# Reading a nanobody's interface with a bacterial phosphatase

The surface this nanobody covers is built from loops bearing two tryptophans and a pair of arginines, bordered by a helix with polar, charged and aromatic side chains. It belongs to a tyrosine specific protein phosphatases domain-containing protein from Pseudomonadota, and the sequence shown may be one domain of it.

Target sequence: MGGVILPTRLLHKTSMTAERNPRWASVVDRSGNLHRMTDSLYRSEQPLKGHIDLLKSLGVATVISFRAFHSDWRLLEEAAMRRHRIPMHTWRIRDREVEEALRHIRTAETYGAVLIHCQHGADRTGLVSAMYRMVYQGWSKEEALDELLHGGYGFHSIWKNIPHYIERLDLAAFRERLAASPAS

Starting nanobody: QVQLVETGGGLVQAGGSLRLSCAASGNVSNINVMGWYRQAPGKQRELVAAIAINGRAFYADSVQGRFTISRDNAKNAVYLQMNSLTPEDTAVYFCNAIRFVPSRPGGLEDYWGQGTQVTVSS

The two are predicted to dock like this:
């Protein structure tokens, strides 16, 4: 029976830094703060022209922006990607905006993979990501907050209203509103 | 309780400039965001510019490049330098301050000034 002599570095214990939770969105491209949340959902900072080929290769068909004062229109026009905009102000989160974001992600996932983003990919995108985890994947508030705050996306701690929104959320009531049609 | 006092409004010809000022007094702890909104007759109030306590500024597309927001945290004051004014900028301008208050249901308290008229003549 033949043996293989392993290099010395393969015989040592794994060098430990604090390991990232494997349930958190996995790194795809650090230059764009691009992470995979699910097979069909990605999150990032504001995409640039140089990011488009990678997004296409991942099967991204729809881009949803939360930026209040910026449009992806010029960037995405030649890429033939679907685009949707749900303006949000980082300092004032409204239930209707979050509900709209979650409904649009679900609809957009029927057409291919979805990218959600804001300017930095950390605060507004982080909130919507946390809500997606809780509403559609059954995560607890604690699990979703942990990813938001510690997942390495760059959450800015001055936005105390964002963790507070999740902490004070009546999730059952939110799910009921999400399941109901808006008035008409 | 926070009181907001605006100054600096008035009448100006198109192409001109104005500087709005707003000072907060009272319970000024944890004022995370200050900003300016405007409302023209028959229109909804709209955000013009906002600035966070760390100095990060946000601008409506219609004013980007013409208006500059700044804040003095020591004075709890916010300023709006408005250049290259056009008649479309005519509105009542309202100062806004947002305190983070974790005991409140939304976690926030909004405070508004009484407004100052800006009129840009053609």
């Amino acid at each position: 029976m033949g043996g293989v002599i392993l290099p010395t570095r393969l015989l040592h214990k794994t060098s430990m830094t604090a390991e990232r939770n494997p349930r958190w969105a996995s790194v795809v491209d650090r230059s764009g703060n691009l992470h995979r949340m699910t097979d069909s959902l990605y999150r990032s900072e504001q995409p640039l022209k140089g990011h488009i080929d990678l997004l296409k290769s991942l099967g991204v068909a729809t881009v949803i922006s939360f930026r209040a004062f910026h449009s992806d229109w010029r960037l995405l026009e030649e890429a033939a990607m679907r685009r949707h905009r749900i303006p949000m102000h980082t300092w004032r989160i409204r239930d209707r905006e979050v509900e709209e974001a979650l409904r649009h992600i679900r609809t957009a996932e029927t057409y291919g993979a979805v990218l959600i983003h804001c300017q930095h990919g950390a605060d507004r995108t982080g909130l919507v990501s946390a809500m997606y985890r809780m509403v559609y994947q059954g995560w607890s508030k604690e699990e979703a907050l942990d990813e938001l705050l510690h997942g390495g996306y760059g959450f800015h701690s001055i936005w105390k209203n964002i963790p507070h929104y999740i902490e004070r959320l009546d999730l059952a009531a939110f799910r009921e509103r999400l399941a109901a049609s808006p008035a008409s | 309780q926070v009181q907001l006092v605006e100054t600096g409004g008035g009448l100006v010809q198109a192409g001109g400039s104005l500087r709005l000022s707003c000072a907060a007094s009272g319970n000024v702890s944890n004022i995370n965001v200050m900003g300016w909104y405007r409302q023209a007759p028959g229109k909804q109030r709209e955000l013009v510019a906002a600035i966070a306590i760390n100095g990060r500024a946000f601008y409506a597309d219609s004013v980007q490049g013409r208006f500059t927001i700044s804040r003095d945290n020591a004075k709890n004051a916010v300023y709006l330098q408005m250049n290259s004014l056009t008649p479309e900028d005519t509105a009542v301008y309202f100062c806004n301050a947002i305190r983070f208050v974790p005991s409140r249901p939304g976690g926030l308290e909004d405070y508004w000034g009484q407004g100052t008229q800006v009129t840009v003549s053609s």

Residues are numbered sequentially along each chain, without an antibody scheme. All structures and binding changes here are computed, with no measurement to confirm them.

At the start, binder V33, L47, A50, F58 and I98 gather around target W91, while binder V33, A52 and F58 meet target W159. The binder's third complementarity-determining loop, CDR3, stretches from target R92 to the helix carrying H164 and R168. Each design is made from the running best and compared with it, and only an improvement is carried forward.

## The aromatic surface

What happens when F58L puts leucine in the binder's CDR2?

Result: The edit is computed to be unfavorable, and the start remains the running best. Binder F58 rests against target W91 and W159, whereas the leucine design cannot be placed reliably on the target. Leucine may fit this space poorly, but there are no trustworthy new contacts to show how.

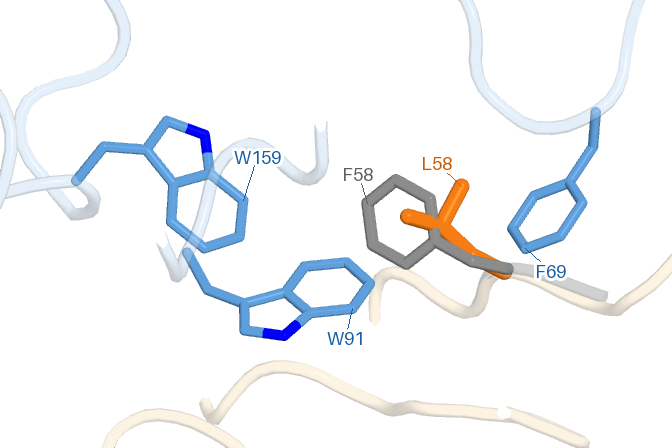
Binder edit F58L beside target F69, W91 and W159, with the old side chain gray, the new one orange and target residues blue. These views use one predicted model apiece and draw its polar contacts as dashes; the text follows the consensus of the predictions, so the two can differ.

How does the design fare with G106Y in CDR3?

Result: It is expected to be a stronger binder and becomes the running best. The glycine only grazes target H164, while the tyrosine lies against target D95 and Y165 and hydrogen-bonds to D95. The gain probably comes from covering surface that glycine, with no side chain, cannot reach.

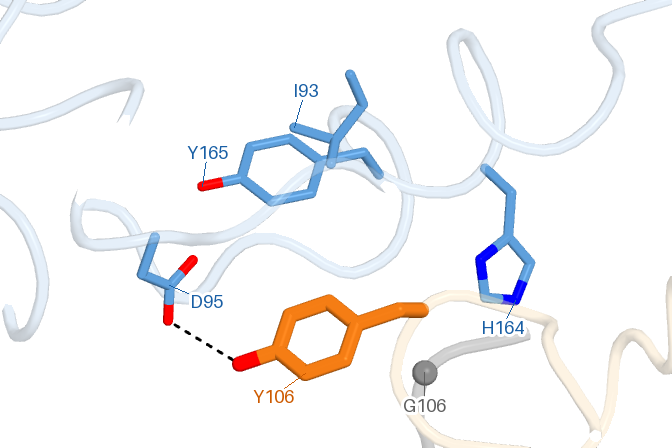
Binder edit G106Y with target I93, D95, H164 and Y165.

What does V33T do in CDR1?

Result: This edit is predicted to be severely damaging and is dropped. Valine touches both target tryptophans, but threonine touches only W91. Elsewhere, binder F100 leaves target H164, and binder N96 gains a hydrogen bond to target R92. Threonine is close to valine in shape, so its hydroxyl may be unwelcome in this nonpolar spot.

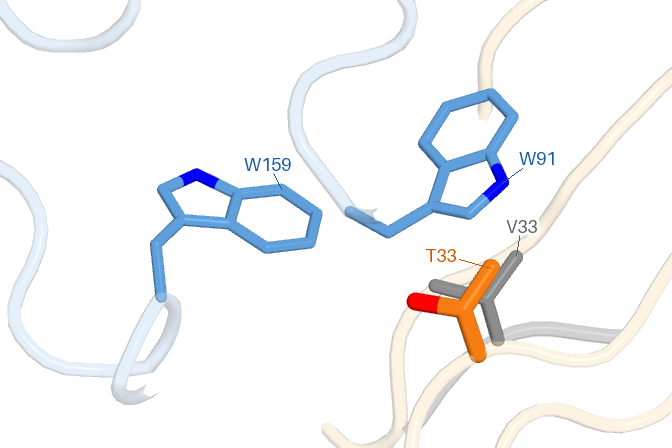
Binder edit V33T with target W91 and W159.

## CDR3 and the target's arginines

What follows from pairing L108I with D110R in CDR3?

Result: A far weaker binder is expected, so neither edit is kept. Binder L108 had leaned on target R92 while binder D110 formed a salt bridge with it. The nanobody now sits differently, with its I108 against target G59 and G112 and its R110 hydrogen-bonded to the backbone of target L58. Repulsion from target R92 is a plausible cause, though the two edits are not separated here.

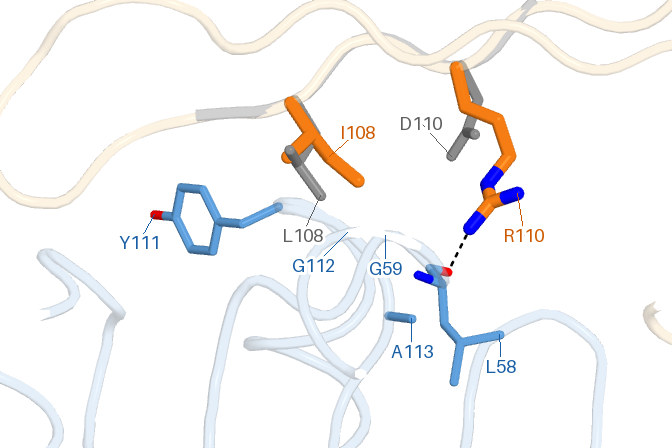
Binder edits L108I and D110R near target L58, G59 and G112, with the old binder laid onto the new pose.

And if L108I comes with S103G, also in CDR3?

Result: The pair is computed to be strongly unfavorable and is set aside. Binder residue 108 moves from target R92 to N161 and H164, and binder residue 103 loses its faint touch on target R168. Binder Y106 trades target D95 for K160, binder F100 trades target H164 for W159, and binder N96 bonds to target R92. Isoleucine branches closer to the backbone than leucine and may reshape the loop, although the glycine could contribute.

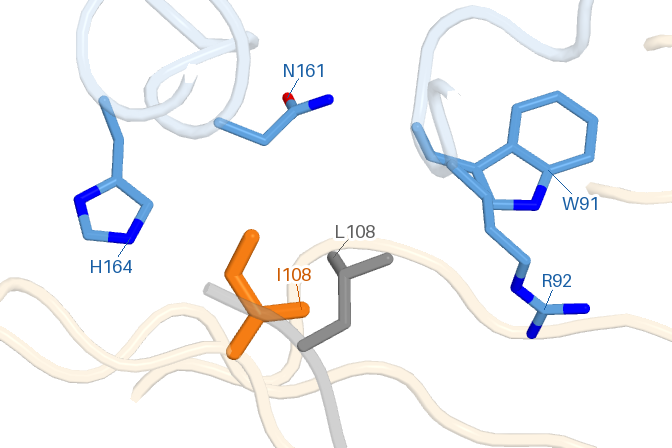
Binder edit L108I with target W91, R92, N161 and H164.

What if S103G is paired with its neighbor, R104A?

Result: This combination is predicted to be advantageous, and both edits join Y106 in the running best. Binder S103 only brushed target R168, but G103 makes a backbone hydrogen bond to it. Binder R104 skimmed target H164 and R168, and A104 skims only R168.

The wider interface shifts too. Binder N96 bonds to target R92 and binder F100 reaches both tryptophans, while binder V33 and A52 leave target W159 and binder N32 loses its bond to the backbone of target I158. Glycine's flexibility and the removal of a positive charge near target R168 could both help, so neither edit takes sole credit.

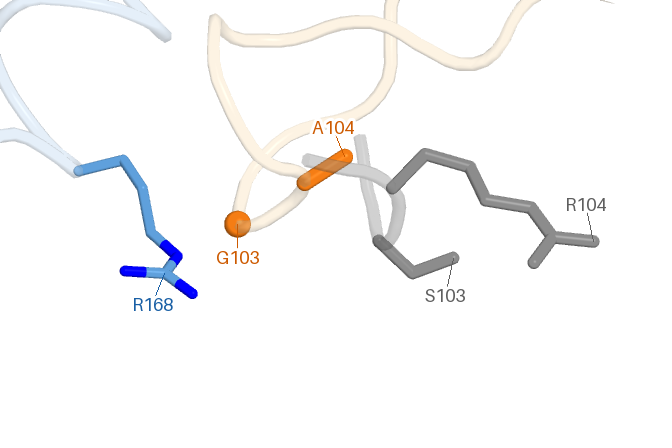
Binder edits S103G and R104A with target R168.

## CDR2 and the helix-facing side of CDR3

How do R56I in CDR2 and P102R in CDR3 fare together?

Result: They are predicted to be highly damaging, and the running best stands. Binder R56 lightly touched target Q119, H120 and W159, whereas I56 finds no lasting partner. Binder R102 keeps proline's contact with target H164 and adds a salt bridge to target E167. These contacts alone do not explain so large a loss.

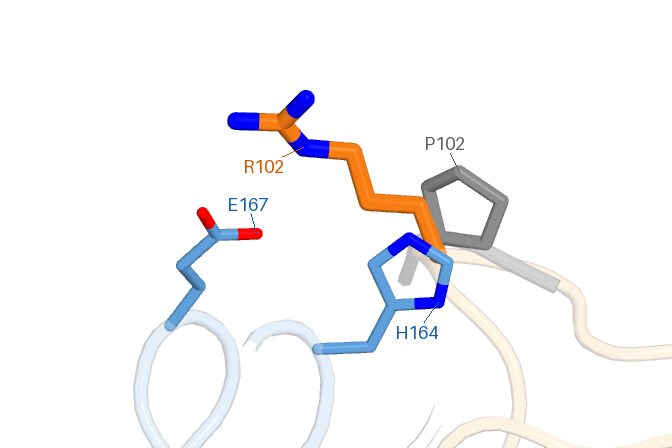
Binder edit P102R with target H164 and E167.

What is the effect of F58I in CDR2?

Result: The edit is predicted to be tolerated, with no clear gain, so F58 stays. Isoleucine keeps target W91 and exchanges target W159 for F69, while binder N96 loses its bond to target R92. A ring thus seems dispensable here. Why isoleucine fares better than leucine is unclear, since both the side-chain shape and the running best differ.

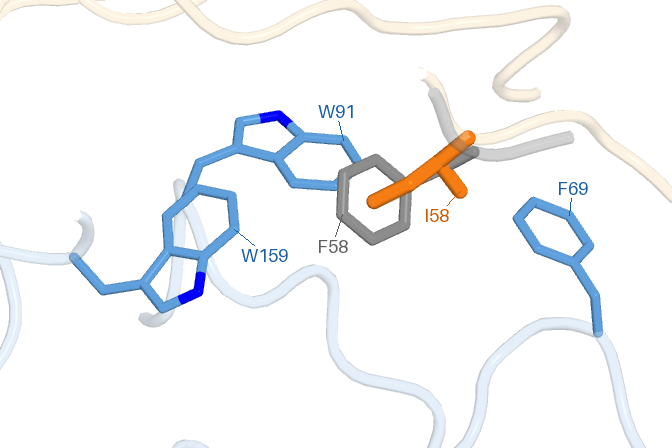
Binder edit F58I with target F69, W91 and W159.

What does P102R do on its own?

Result: It is computed to be favorable and enters the running best. Arginine again preserves the contact with target H164 and pairs with target E167, a charge interaction that proline cannot offer. This points to R56I as the liability in the earlier pair, despite how lightly binder R56 touched the target.

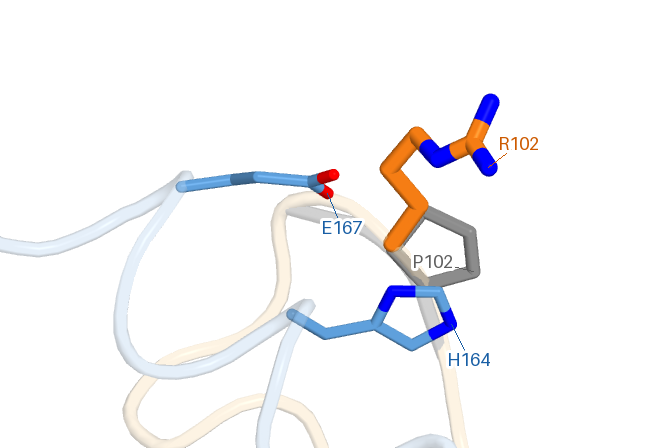
Binder edit P102R beside target H164 and E167.

What comes of removing a CDR2 hydroxyl with Y59F?

Result: Predicted binding is about the same, and Y59 is retained. Either ring only grazes target F69, which suggests that the hydroxyl matters little. The bond from binder N96 to target R92 disappears, again without evident cost.

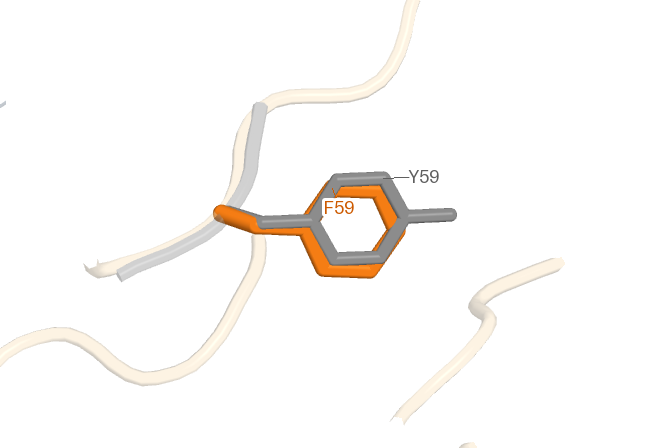
Binder edit Y59F, with no target residue near enough to draw.

## Around target W91

How does the CDR1 position respond to V33L?

Result: The design is expected to be a weaker binder, so valine stays. In the running best, binder V33 touches only target W91, and leucine adds W159. However, binder Y37 loses its hydrogen bond to target W91, binder I98 leaves target R92, and binder D110 loses its salt bridge to target R94. The larger side chain may nudge its neighbors out of place, so one added contact can cost others.

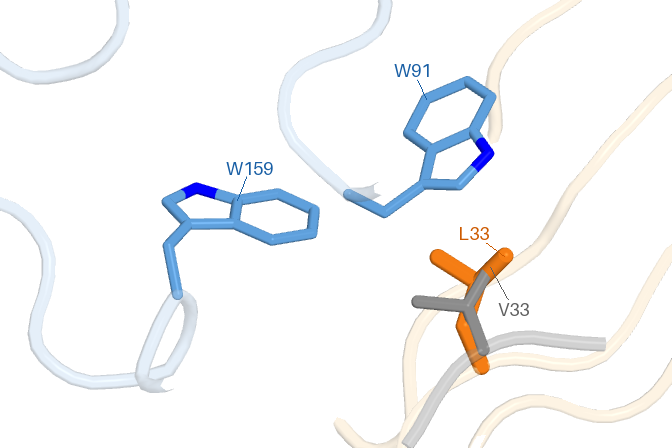
Binder edit V33L with target W91 and W159.

What happens with F58Y in CDR2 plus F100Q in CDR3?

Result: Together they are computed to be very unfavorable, and both are discarded. Each phenylalanine had contacted target W91 and W159, with binder F100 also reaching target K160 and N161. The new design has no dependable bound arrangement. Added polarity may disrupt the aromatic cluster, but either edit could be responsible.

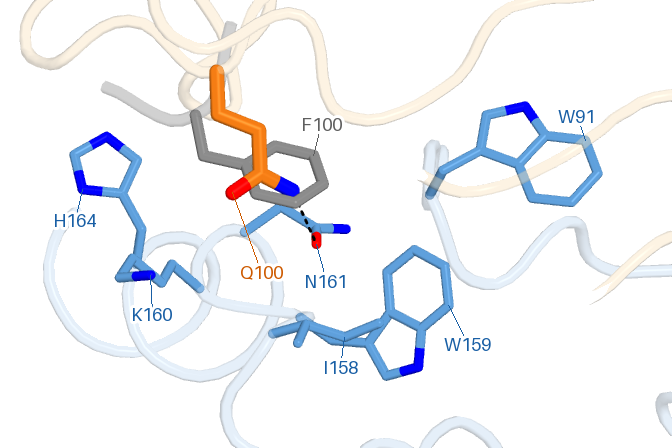
Binder edit F100Q with target W91, W159, K160 and N161.

What about I98R, near the start of CDR3?

Result: A much weaker binder is expected, and I98 remains. Isoleucine sits against target W91 and R92, and with arginine the nanobody's placement becomes uncertain. A long, positive side chain probably suits neither the close nonpolar packing nor the nearby target arginine.

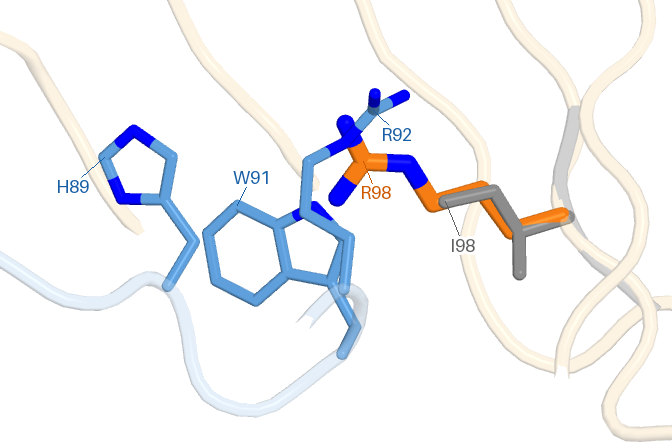
Binder edit I98R laid onto the earlier design's pose, with target H89, W91 and R92.

## The polar rim

How does the binder fare with R56Y in CDR2 and Y106F in CDR3?

Result: The pair is predicted to be damaging and is left behind. Binder R56 hydrogen-bonds to target Q119 in the running best, while Y56 makes no stable contact. Binder F106 covers target R94, D95 and Y165 just as tyrosine does, and binder Y37 loses its bond to target W91. Suspicion falls on R56Y, in keeping with the R56I design, but neither edit is tested alone.

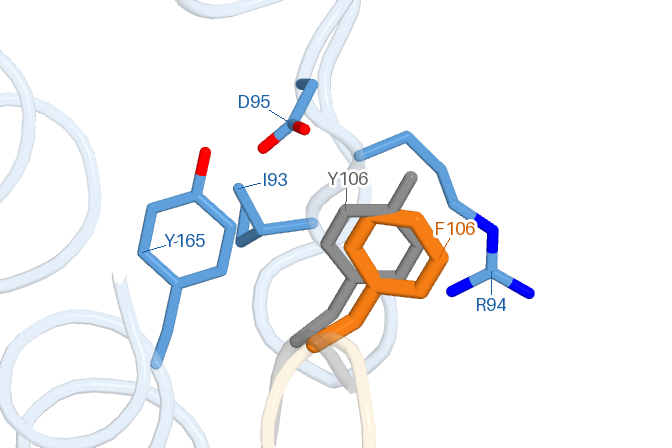
Binder edit Y106F with target I93, R94, D95 and Y165.

What does exchanging positive side chains through R102K do in CDR3?

Result: The exchange is computed to be roughly neutral, so R102 stays. Lysine keeps the contact with target H164 but lacks the salt bridge to target E167. That bridge therefore seems unnecessary for the gain over proline, which may instead reflect positive charge in general or a freer backbone.

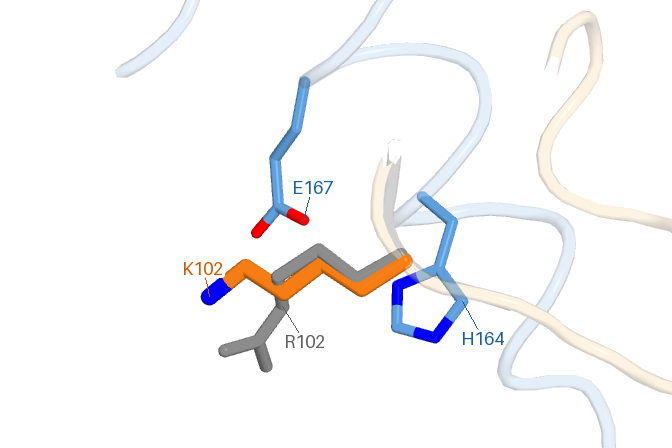
Binder edit R102K with target H164 and E167.

What does D110R do alone, at the end of CDR3?

Result: It is predicted to be severely damaging and is rejected. Binder D110 forms salt bridges with target R92 and R94, and the arginine design yields no convincing complex. Reversing the charge likely turns attraction into repulsion.

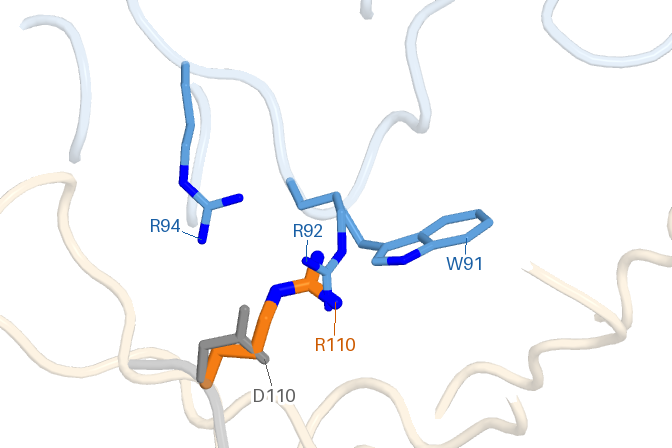
Binder edit D110R laid onto the earlier design's pose, with target W91, R92 and R94.

How do P105D and L108M act together in CDR3?

Result: This design is expected to be a weaker binder, leaving the running best unchanged. Binder P105 hardly reached target R168, whereas D105 forms a salt bridge with it. Binder M108 lies against target R92 as leucine did, and binder F58 gains target F69. The contacts do not account for the decline, though losing proline's rigidity or leucine's shape might.

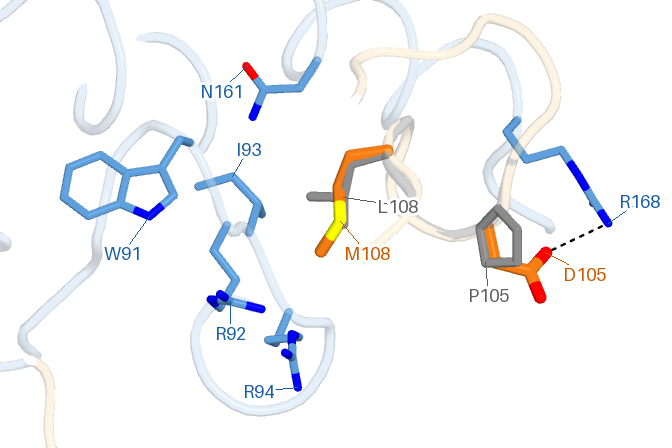
Binder edits P105D and L108M with target W91, R92, R94 and R168.

## The whole interface

The best design overall carries G106Y, S103G, R104A and P102R. It is expected to be a far stronger binder than the start, and its interface is modelled with confidence.

Final nanobody: QVQLVETGGGLVQAGGSLRLSCAASGNVSNINVMGWYRQAPGKQRELVAAIAINGRAFYADSVQGRFTISRDNAKNAVYLQMNSLTPEDTAVYFCNAIRFVRGAPYGLEDYWGQGTQVTVSS

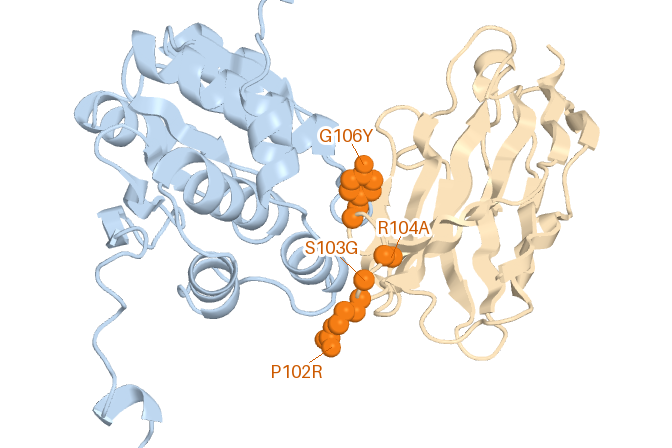
The final complex, with the target pale blue, the binder pale orange and side chains that differ from the start as orange spheres.

The predictions favor a nonpolar cradle for target W91, formed by binder V33, L47, A50, F58, I98 and F100, with both phenylalanines also meeting target W159. Valine suits binder position 33 better than threonine or leucine, and position 58 accepts phenylalanine or isoleucine. Every design that adds polarity or charge to this cradle is computed to be unfavorable.

Around it, the predictions favor an acidic binder D110 facing target R92 and R94, with binder L108 alongside, and binder R56 near target Q119. The evidence for positions 56 and 108 comes only from paired edits. The predicted gains all lie in the binder's CDR3: an aromatic ring at 106 against target D95 and Y165, arginine or lysine at 102 beside target H164, and small residues together at 103 and 104 near target R168. They argue against arginine at binder positions 98 and 110, and against assuming that an extra contact or salt bridge makes a better design.